The target was a bacterial glutaredoxin domain-containing protein.

Target sequence: MKKVEVYYATYCPYSIKALKMLDEKGIEYKSYAIDDDEDKLREKLGEYYKIEGKVTVPQIIVDNKRIGGYDDIKKLDEEGRFDEIFLG

Starting antibody Fv, numbered sequentially along each chain (H: marks heavy-chain residues, L: light-chain residues, and target residues have no prefix): VH: QVQLVESGGGVVQPGRSLRLSCAASGFTVSKYEMHWVRQAPGKGLEWVALIFPVRDVKYYADSVKGRFTISRDNSKNTVYLQVNTLRAEDTALYYCARALLNKPSLSYNKLDYWGQGTLVTVSS VL: QSVLTQPPSVSAAPGQMVTISCSGSSSNIGSMGASWYQHLPGTAPKLLIYDNNKRPSGIPDRFSGSKSGTSVTLGITGLQTGDEADYYCGTLDIDSMSYVFGGGTKLTVL

Predicted structure:
């Protein structure tokens, strides 16, 4: 069972799309809304995961490895690699 | 008891401005996504604007972009709609509505409490 | 033209059943599901169904909802004259971050 975590903002369309995609795929995950502490949590995410430049949301993490955002998981799905990463 | 009370409507000439208010009781507006929805005479419901909690993230219908501004005053537990450069097509009953946040699936298709509306009439 | 498409009217006799359809797209109903609202003249709109098929407290089970693809359907059984109202579907469109309504359906109970 993969450990899946998502950091997201409730106002962000790509955050919404990512959570809906994981739900449609039947992936169990923990989600953390950053809305209340956005500046602090973006800074902590950048430091911990070594993100260069602007720290965006969503941030999708599988077994403590950063996968990326919505575009990254969409690309994995289009390449047929989604299940390998999230279930495998 | 959750209650929303709109006020500030009236009869105004085209090009003028009004500030609509939505006073909330029974909940804290800063913790909820809040919306304005209007209904022109003989027409259906038309969404106008929303404001997200905590951060001032706002979205507007294309028909009002650049003319209307949604805001809130947390100390008064009140949401506002500043309606500028009013046009005849802005004549409508303006409702305030609450949506639940914190999870996308819960907050985005559930306007669970509505006020009774405040009437704006734009006429020469 | 409404983003979500509903029939303009439906009618049936007391005690009968009606359905009201609402068609959207992948960026709204497909992604987000939908809610249904009852709007009686002279009153505020009232939430009947949310998340396609869930009823808020106080809504009787003769109101039901379902989703198929990019469309939702409201079902009303055991029609009463008090059900005569306008009915709207509504949801968020995640591409525009705009909340969208259907054009409304006038229910007449004959």
């Amino acid at each position: 069972m993969k450990k899946v975590e998502v950091y997201y903002a409730t106002y962000c369309p790509y955050s919404i799309k990512a959570l809906k995609m994981l739900d449609e795929k039947g992936i169990e995950y923990k989600s953390y809304a950053i809305d209340d502490d956005e500046d602090k949590l973006r800074e902590k995410l950048g430091e911990y995961y070594k993100i260069e430049g602007k720290v965006t949301v969503p941030q999708i993490i599988v077994d403590n490895k950063r996968i990326g955002g919505y575009d990254d998981i969409k690309k994995l799905d289009e390449e047929g690699r989604f299940d390998e990463i999230f279930l495998g | 008891q959750v209650q929303l009370v709109e006020s500030g409507g009236g009869v105004v000439q085209p090009g003028r401005s009004l500030r609509l208010s939505c006073a909330a009781s029974g909940f804290t507006v800063s913790k909820y996504e809040m919306h304005w929805v209007r209904q022109a005479p003989g027409k259906g419901l038309e969404w106008v604007a929303l404001i997200f909690p905590v951060r001032d993230v706002k979205y507007y219908a294309d028909s009002v972009k650049g003319r209307f501004t949604i805001s809130r005053d947390n100390s008064k537990n009140t949401v506002y709609l500043q309606v500028n450069t009013l046009r005849a097509e802005d004549t409508a009953l303006y409702y305030c509505a609450r949506a639940l946040l914190n999870k996308p699936s819960l907050s985005y298709n559930k306007l669970d409490y509505w006020g009774q509306g405040t009437l704006v009439t734009v006429s020469s | 033209q409404s983003v979500l498409t509903q029939p303009p009217s439906v009618s049936a006799a007391p005690g009968q059943m009606v359905t009201i359809s609402c068609s959207g797209s992948s960026s709204n109903i497909g992604s987000m599901g939908a809610s249904w609202y009852q709007h009686l003249p002279g009153t505020a709109p009232k939430l009947l169904i949310y998340d396609n098929n869930k009823r808020p407290s106080g809504i009787p089970d003769r109101f039901s909802g379902s989703k198929s693809g990019t469309s939702v359907t409201l079902g009303i059984t055991g029609l009463q004259t008090g059900d005569e109202a306008d009915y709207y579907c509504g949801t968020l469109d995640i591409d525009s971050m705009s909340y969208v309504f259907g054009g409304g359906t006038k229910l007449t109970v004959l």

None of these binders was made or assayed; all structures and binding effects are computed predictions.

With H:Y108F, the binder was predicted to grip the target far worse than the starting design, the initial reference. H:Tyr108 in CDR-H3 had hydrogen-bonded to the backbone of Thr10 and lain against Ile16, whereas the variant could not be placed reliably. Phenylalanine keeps the ring but lacks the hydroxyl, which suggested that the hydrogen bond mattered.

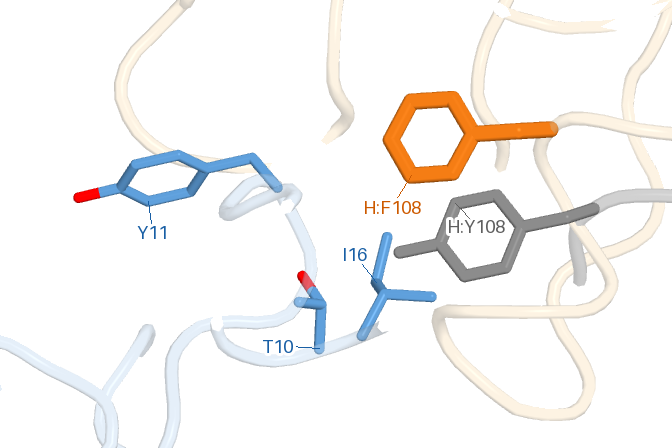
H:Y108F near Thr10, Tyr11 and Ile16, with the old side chain in gray, the new one in orange and target residues in blue. Dashes in these pictures mark polar contacts in a single prediction; the text counts only contacts that most of the models share.

In terms of predicted binding, H:F52M with H:N102M was a large step backward from the reference. H:Phe52 in CDR-H2 had rested on Tyr11, while H:Asn102 in CDR-H3 only grazed Tyr8 and Thr10. The variant's position was uncertain. A flexible methionine may substitute poorly for a flat ring against tyrosine, but the two mutations were not separated.

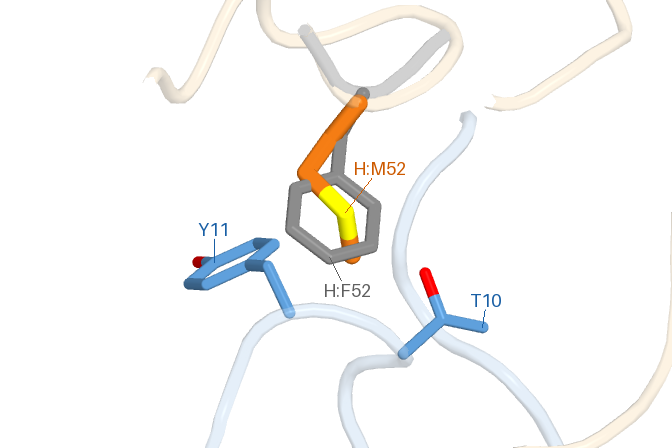
H:F52M near Thr10 and Tyr11, with the variant overlaid on the earlier pose.

Against the reference, the variant carrying H:R55N and H:Y59S was predicted to bind far more weakly. In CDR-H2, H:Arg55 had formed a salt bridge with Glu38, and H:Tyr59 a hydrogen bond to the Tyr11 backbone. No dependable complex emerged. Asparagine has no charge and serine has little reach, so either loss could have been responsible.

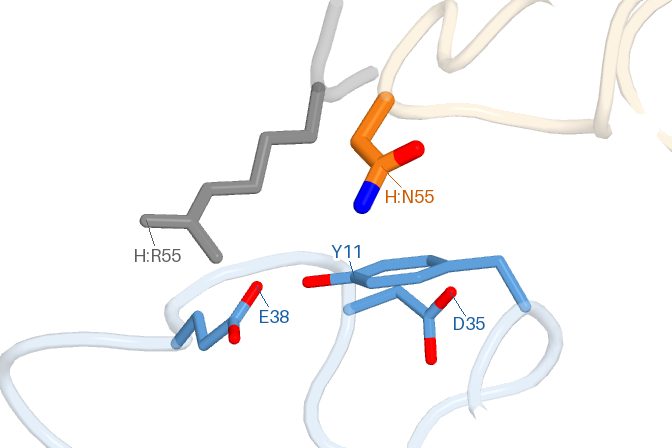
H:R55N near Tyr11, Asp35 and Glu38.

When H:F52M was paired with H:V57F, predicted binding went down sharply. Both original CDR-H2 side chains had contacted Tyr11, and the variant had no well-defined binding mode. Removing one ring and adding another nearby may have spoiled the fit around this target tyrosine.

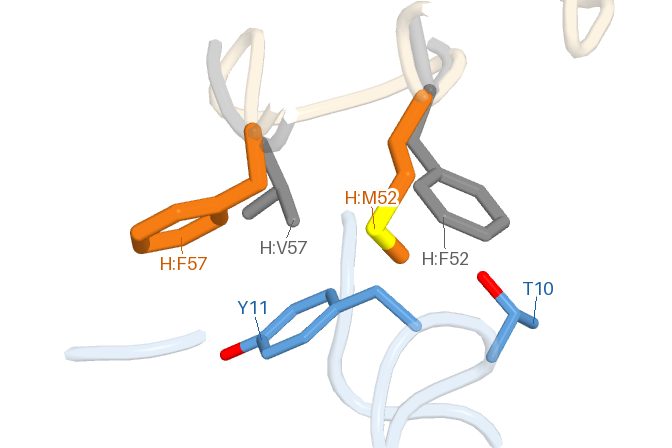
H:V57F and H:F52M near Thr10 and Tyr11, with the variant overlaid on the earlier pose.

The variant with H:R55I and H:S105Y underperformed the reference in predicted binding. Isoleucine cannot reproduce the salt bridge from H:Arg55 to Glu38, and tyrosine added bulk where H:Ser105 in CDR-H3 had only brushed Lys20. The placement was again unreliable. Both variants lacking the arginine fared worse, consistent with a need for positive charge, although each carried a second mutation.

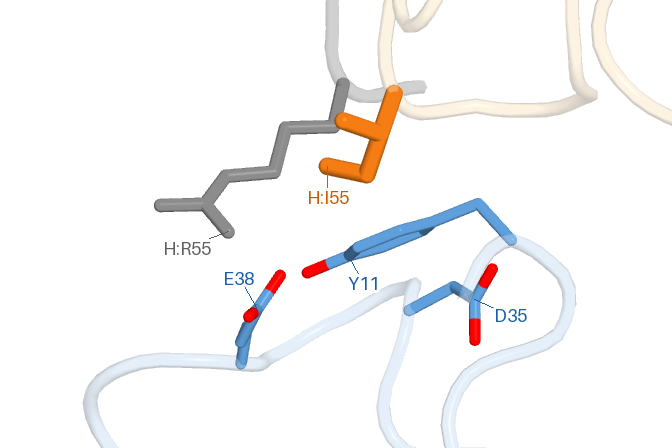
H:R55I near Tyr11, Asp35 and Glu38.

Together, H:P104Y and H:S107T in CDR-H3 had a roughly neutral influence on predicted binding. H:Pro104 had lain against Tyr8 and Leu19, but the tyrosine made no lasting contact, and neither residue at H:107 engaged the target. Meanwhile, H:Lys103 gained a backbone hydrogen bond to Tyr8 and a contact with Ala33, which may have offset the loss. The reference was kept.

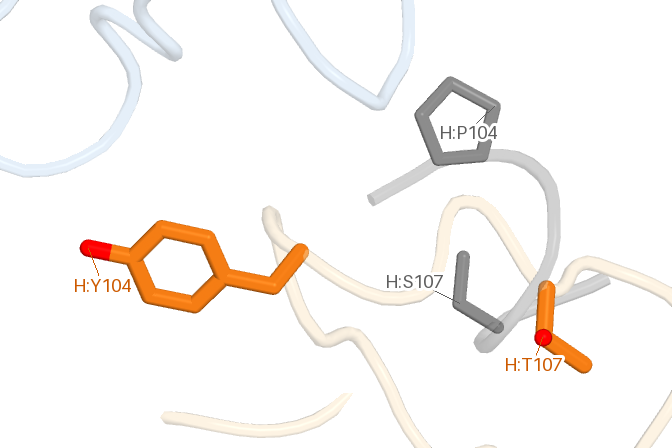
H:P104Y and H:S107T, with the old binder overlaid on the new pose and no target residue near enough to draw.

With H:F52Y alone, the modelled grip on the target was far worse. The phenylalanine's contact with Tyr11 gave way to an uncertain complex. Since only a hydroxyl was added, the site may lack room or a hydrogen-bonding partner for it. With the methionine variants, this pointed to a preference for phenylalanine itself.

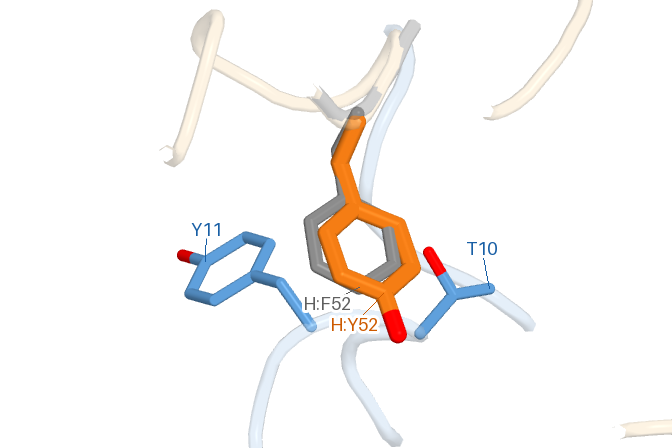
H:F52Y near Thr10 and Tyr11, with the variant overlaid on the earlier pose.

For predicted binding, H:Y59V with L:L92F was a major setback from the reference. A valine side chain cannot make the hydrogen bond that H:Tyr59 gave the Tyr11 backbone. L:Leu92 in CDR-L3 had no persistent target contact, though a larger residue might disturb its loop. The variant could not be positioned with confidence, leaving each mutation's share unknown.

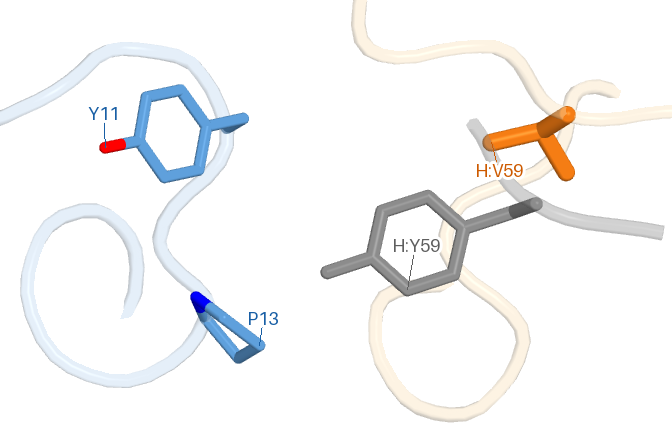
H:Y59V near Tyr11 and Pro13.

Compared with the reference, the variant combining H:Y59H and H:S105E was expected to bind much more weakly. Histidine is aromatic and can donate a hydrogen bond, but may be too short to reach the Tyr11 backbone. Glutamate at H:105 might have paired with nearby Lys20, yet no trustworthy structure emerged to show this.

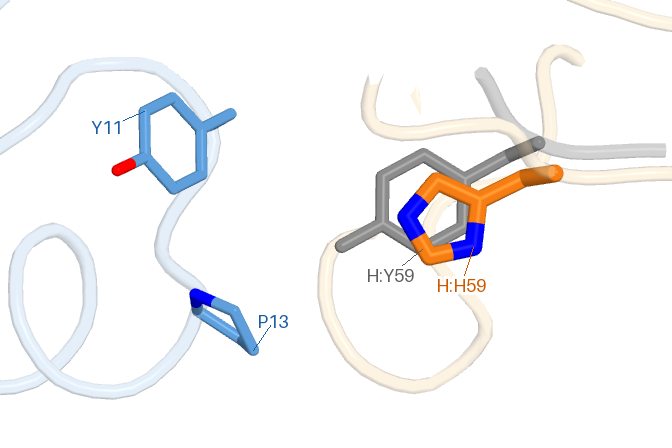
H:Y59H near Tyr11 and Pro13.

On introducing H:Y59T and H:N102H, computed binding fell steeply. Threonine offered a hydroxyl on a much shorter side chain, and histidine replaced an asparagine lightly touching Tyr8 and Thr10. The binding mode was unresolved. Every replacement of H:Tyr59 had fared badly, suggesting that its reach to the Tyr11 backbone mattered, though none was examined alone.

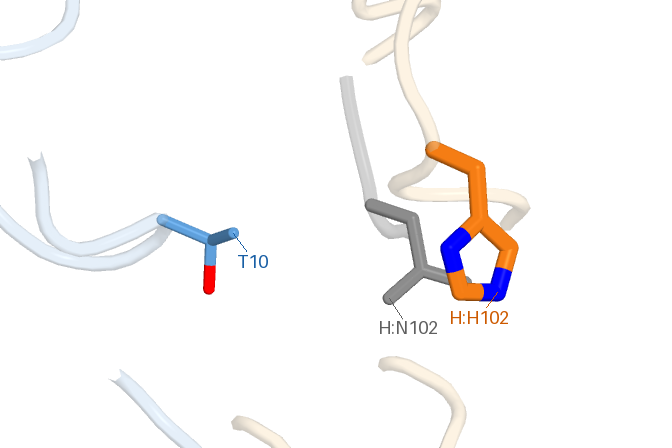
H:N102H near Thr10.

The H:V54P variant outperformed the reference in predicted binding. The CDR-H2 valine had contacted Asp35, and the proline lay against both Asp35 and Asp36. Proline restricts the backbone, so it may have steadied CDR-H2 in a shape suited to this target loop. This variant became the reference.

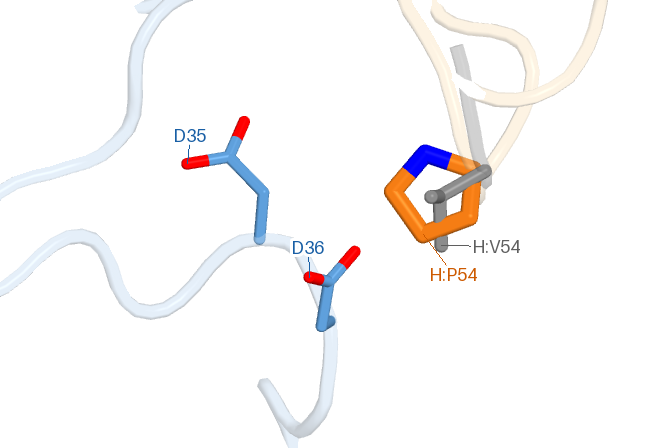
H:V54P near Asp35 and Asp36.

Within CDR-H2, H:V57I strongly disfavored predicted binding relative to the new reference. H:Val57 had sat against Tyr11, and the isoleucine variant had no reliable placement. Isoleucine is only a methylene group larger, which suggested a tight space, in keeping with the earlier variant carrying phenylalanine here.

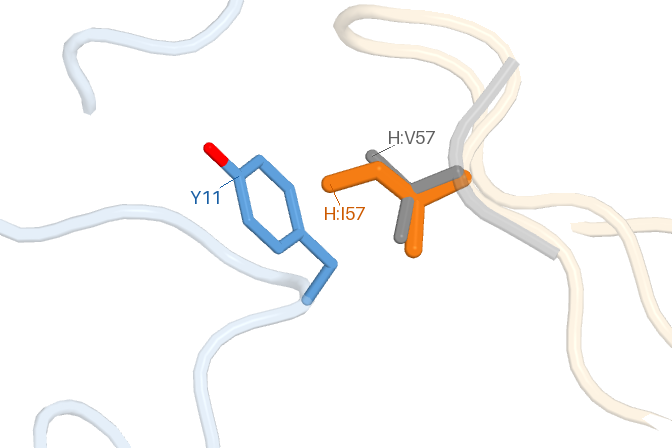
H:V57I near Tyr11, with the variant overlaid on the earlier pose.

With H:S105W, the binder was expected to hold the target far less well. H:Ser105 made no sustained contact in the reference, and the variant's position was uncertain, so lost contacts did not explain the result. A large side chain may crowd the neighboring target helix or distort CDR-H3, which would also fit the tyrosine and glutamate variants.

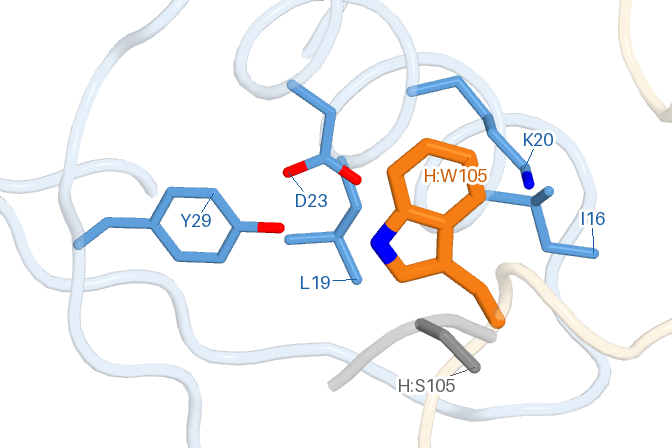
H:S105W near Ile16, Leu19, Lys20, Asp23 and Tyr29, with the variant overlaid on the earlier pose.

In terms of modelled binding, H:L106T with H:Y108N was a step backward. H:Leu106 had skimmed Lys20, and H:Tyr108 had engaged the Thr10 backbone and Ile16; neither replacement kept a stable contact. As with H:Y108F, loss of the hydrogen bond was a plausible cause, although the contacts did not explain why this decline was milder.

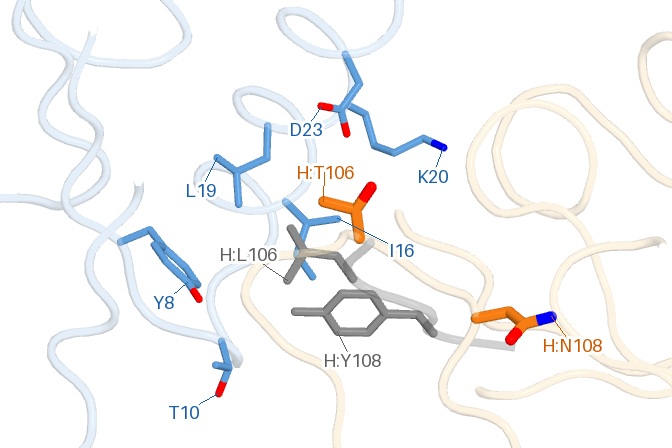
H:Y108N and H:L106T near Tyr8, Thr10, Ile16, Leu19, Lys20 and Asp23.

Set against the reference, the variant with L:S31T and L:I94V was predicted to bind more tightly. In CDR-L1, the serine had made only glancing contact with Lys20, whereas the threonine rested against it, perhaps because its extra methyl group met the lysine's aliphatic stem. In CDR-L3, the smaller valine retained the isoleucine's contacts with Pro13, Ile16 and Lys17. Neither mutation could be credited alone, and both were carried forward into the new reference.

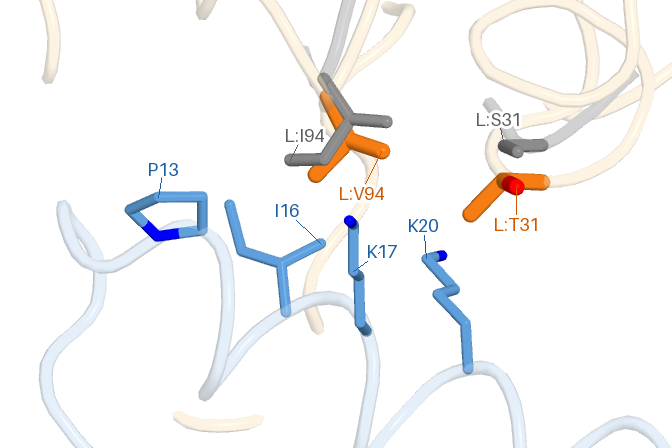
L:I94V and L:S31T near Pro13, Ile16, Lys17 and Lys20.

After L:M32L, predicted binding stayed about level. Methionine and leucine at this CDR-L1 position both lay against Ile16 and Lys20, suggesting that either medium-sized hydrophobic side chain could cover this face of the helix. The reference retained methionine.

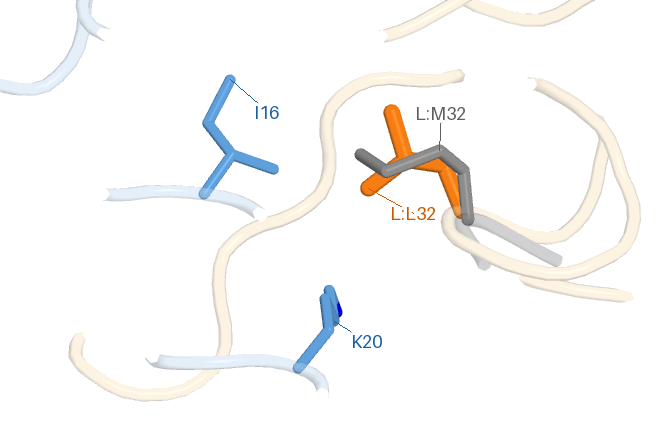
L:M32L near Ile16 and Lys20.

The best design overall carried H:V54P, L:S31T and L:I94V. It was predicted to bind far better than the starting design, with a confidently modelled interface.

Final sequence: VH: QVQLVESGGGVVQPGRSLRLSCAASGFTVSKYEMHWVRQAPGKGLEWVALIFPPRDVKYYADSVKGRFTISRDNSKNTVYLQVNTLRAEDTALYYCARALLNKPSLSYNKLDYWGQGTLVTVSS VL: QSVLTQPPSVSAAPGQMVTISCSGSSSNIGTMGASWYQHLPGTAPKLLIYDNNKRPSGIPDRFSGSKSGTSVTLGITGLQTGDEADYYCGTLDVDSMSYVFGGGTKLTVL

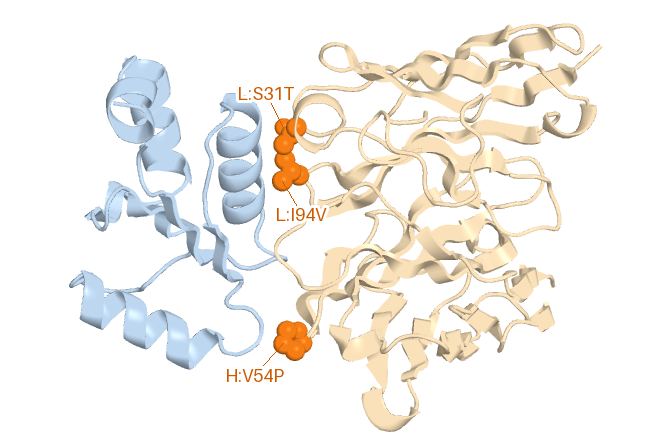
The whole final complex, with the target in pale blue, the binder in pale orange and side chains that differ from the start as orange spheres.

Around the Thr10–Tyr11 loop, the predictions favored tyrosines at H:108 and H:59 to hydrogen-bond to the target backbone, with phenylalanine at H:52 and valine at H:57 fitted against Tyr11. At the acidic patch, they favored proline at H:54 beside Asp35 and arginine at H:55, which paired with Glu38 and Asp39 in the final model. There, the Asp36 contact came from an H:Asn102 hydrogen bond rather than the proline, while H:Leu106 met Tyr8 and made a backbone hydrogen bond to Lys20.

Along the helix bearing Pro13, Ile16, Lys17 and Lys20, the favored surface combined threonine at L:31, methionine or leucine at L:32, and valine at L:94. L:Met97 added hydrophobic cover and L:Asp95 a salt bridge to Lys17, though neither was varied. The predictions argued against shortening either tyrosine or removing its hydroxyl, losing the charge at H:55, and enlarging H:52, H:57 or H:105.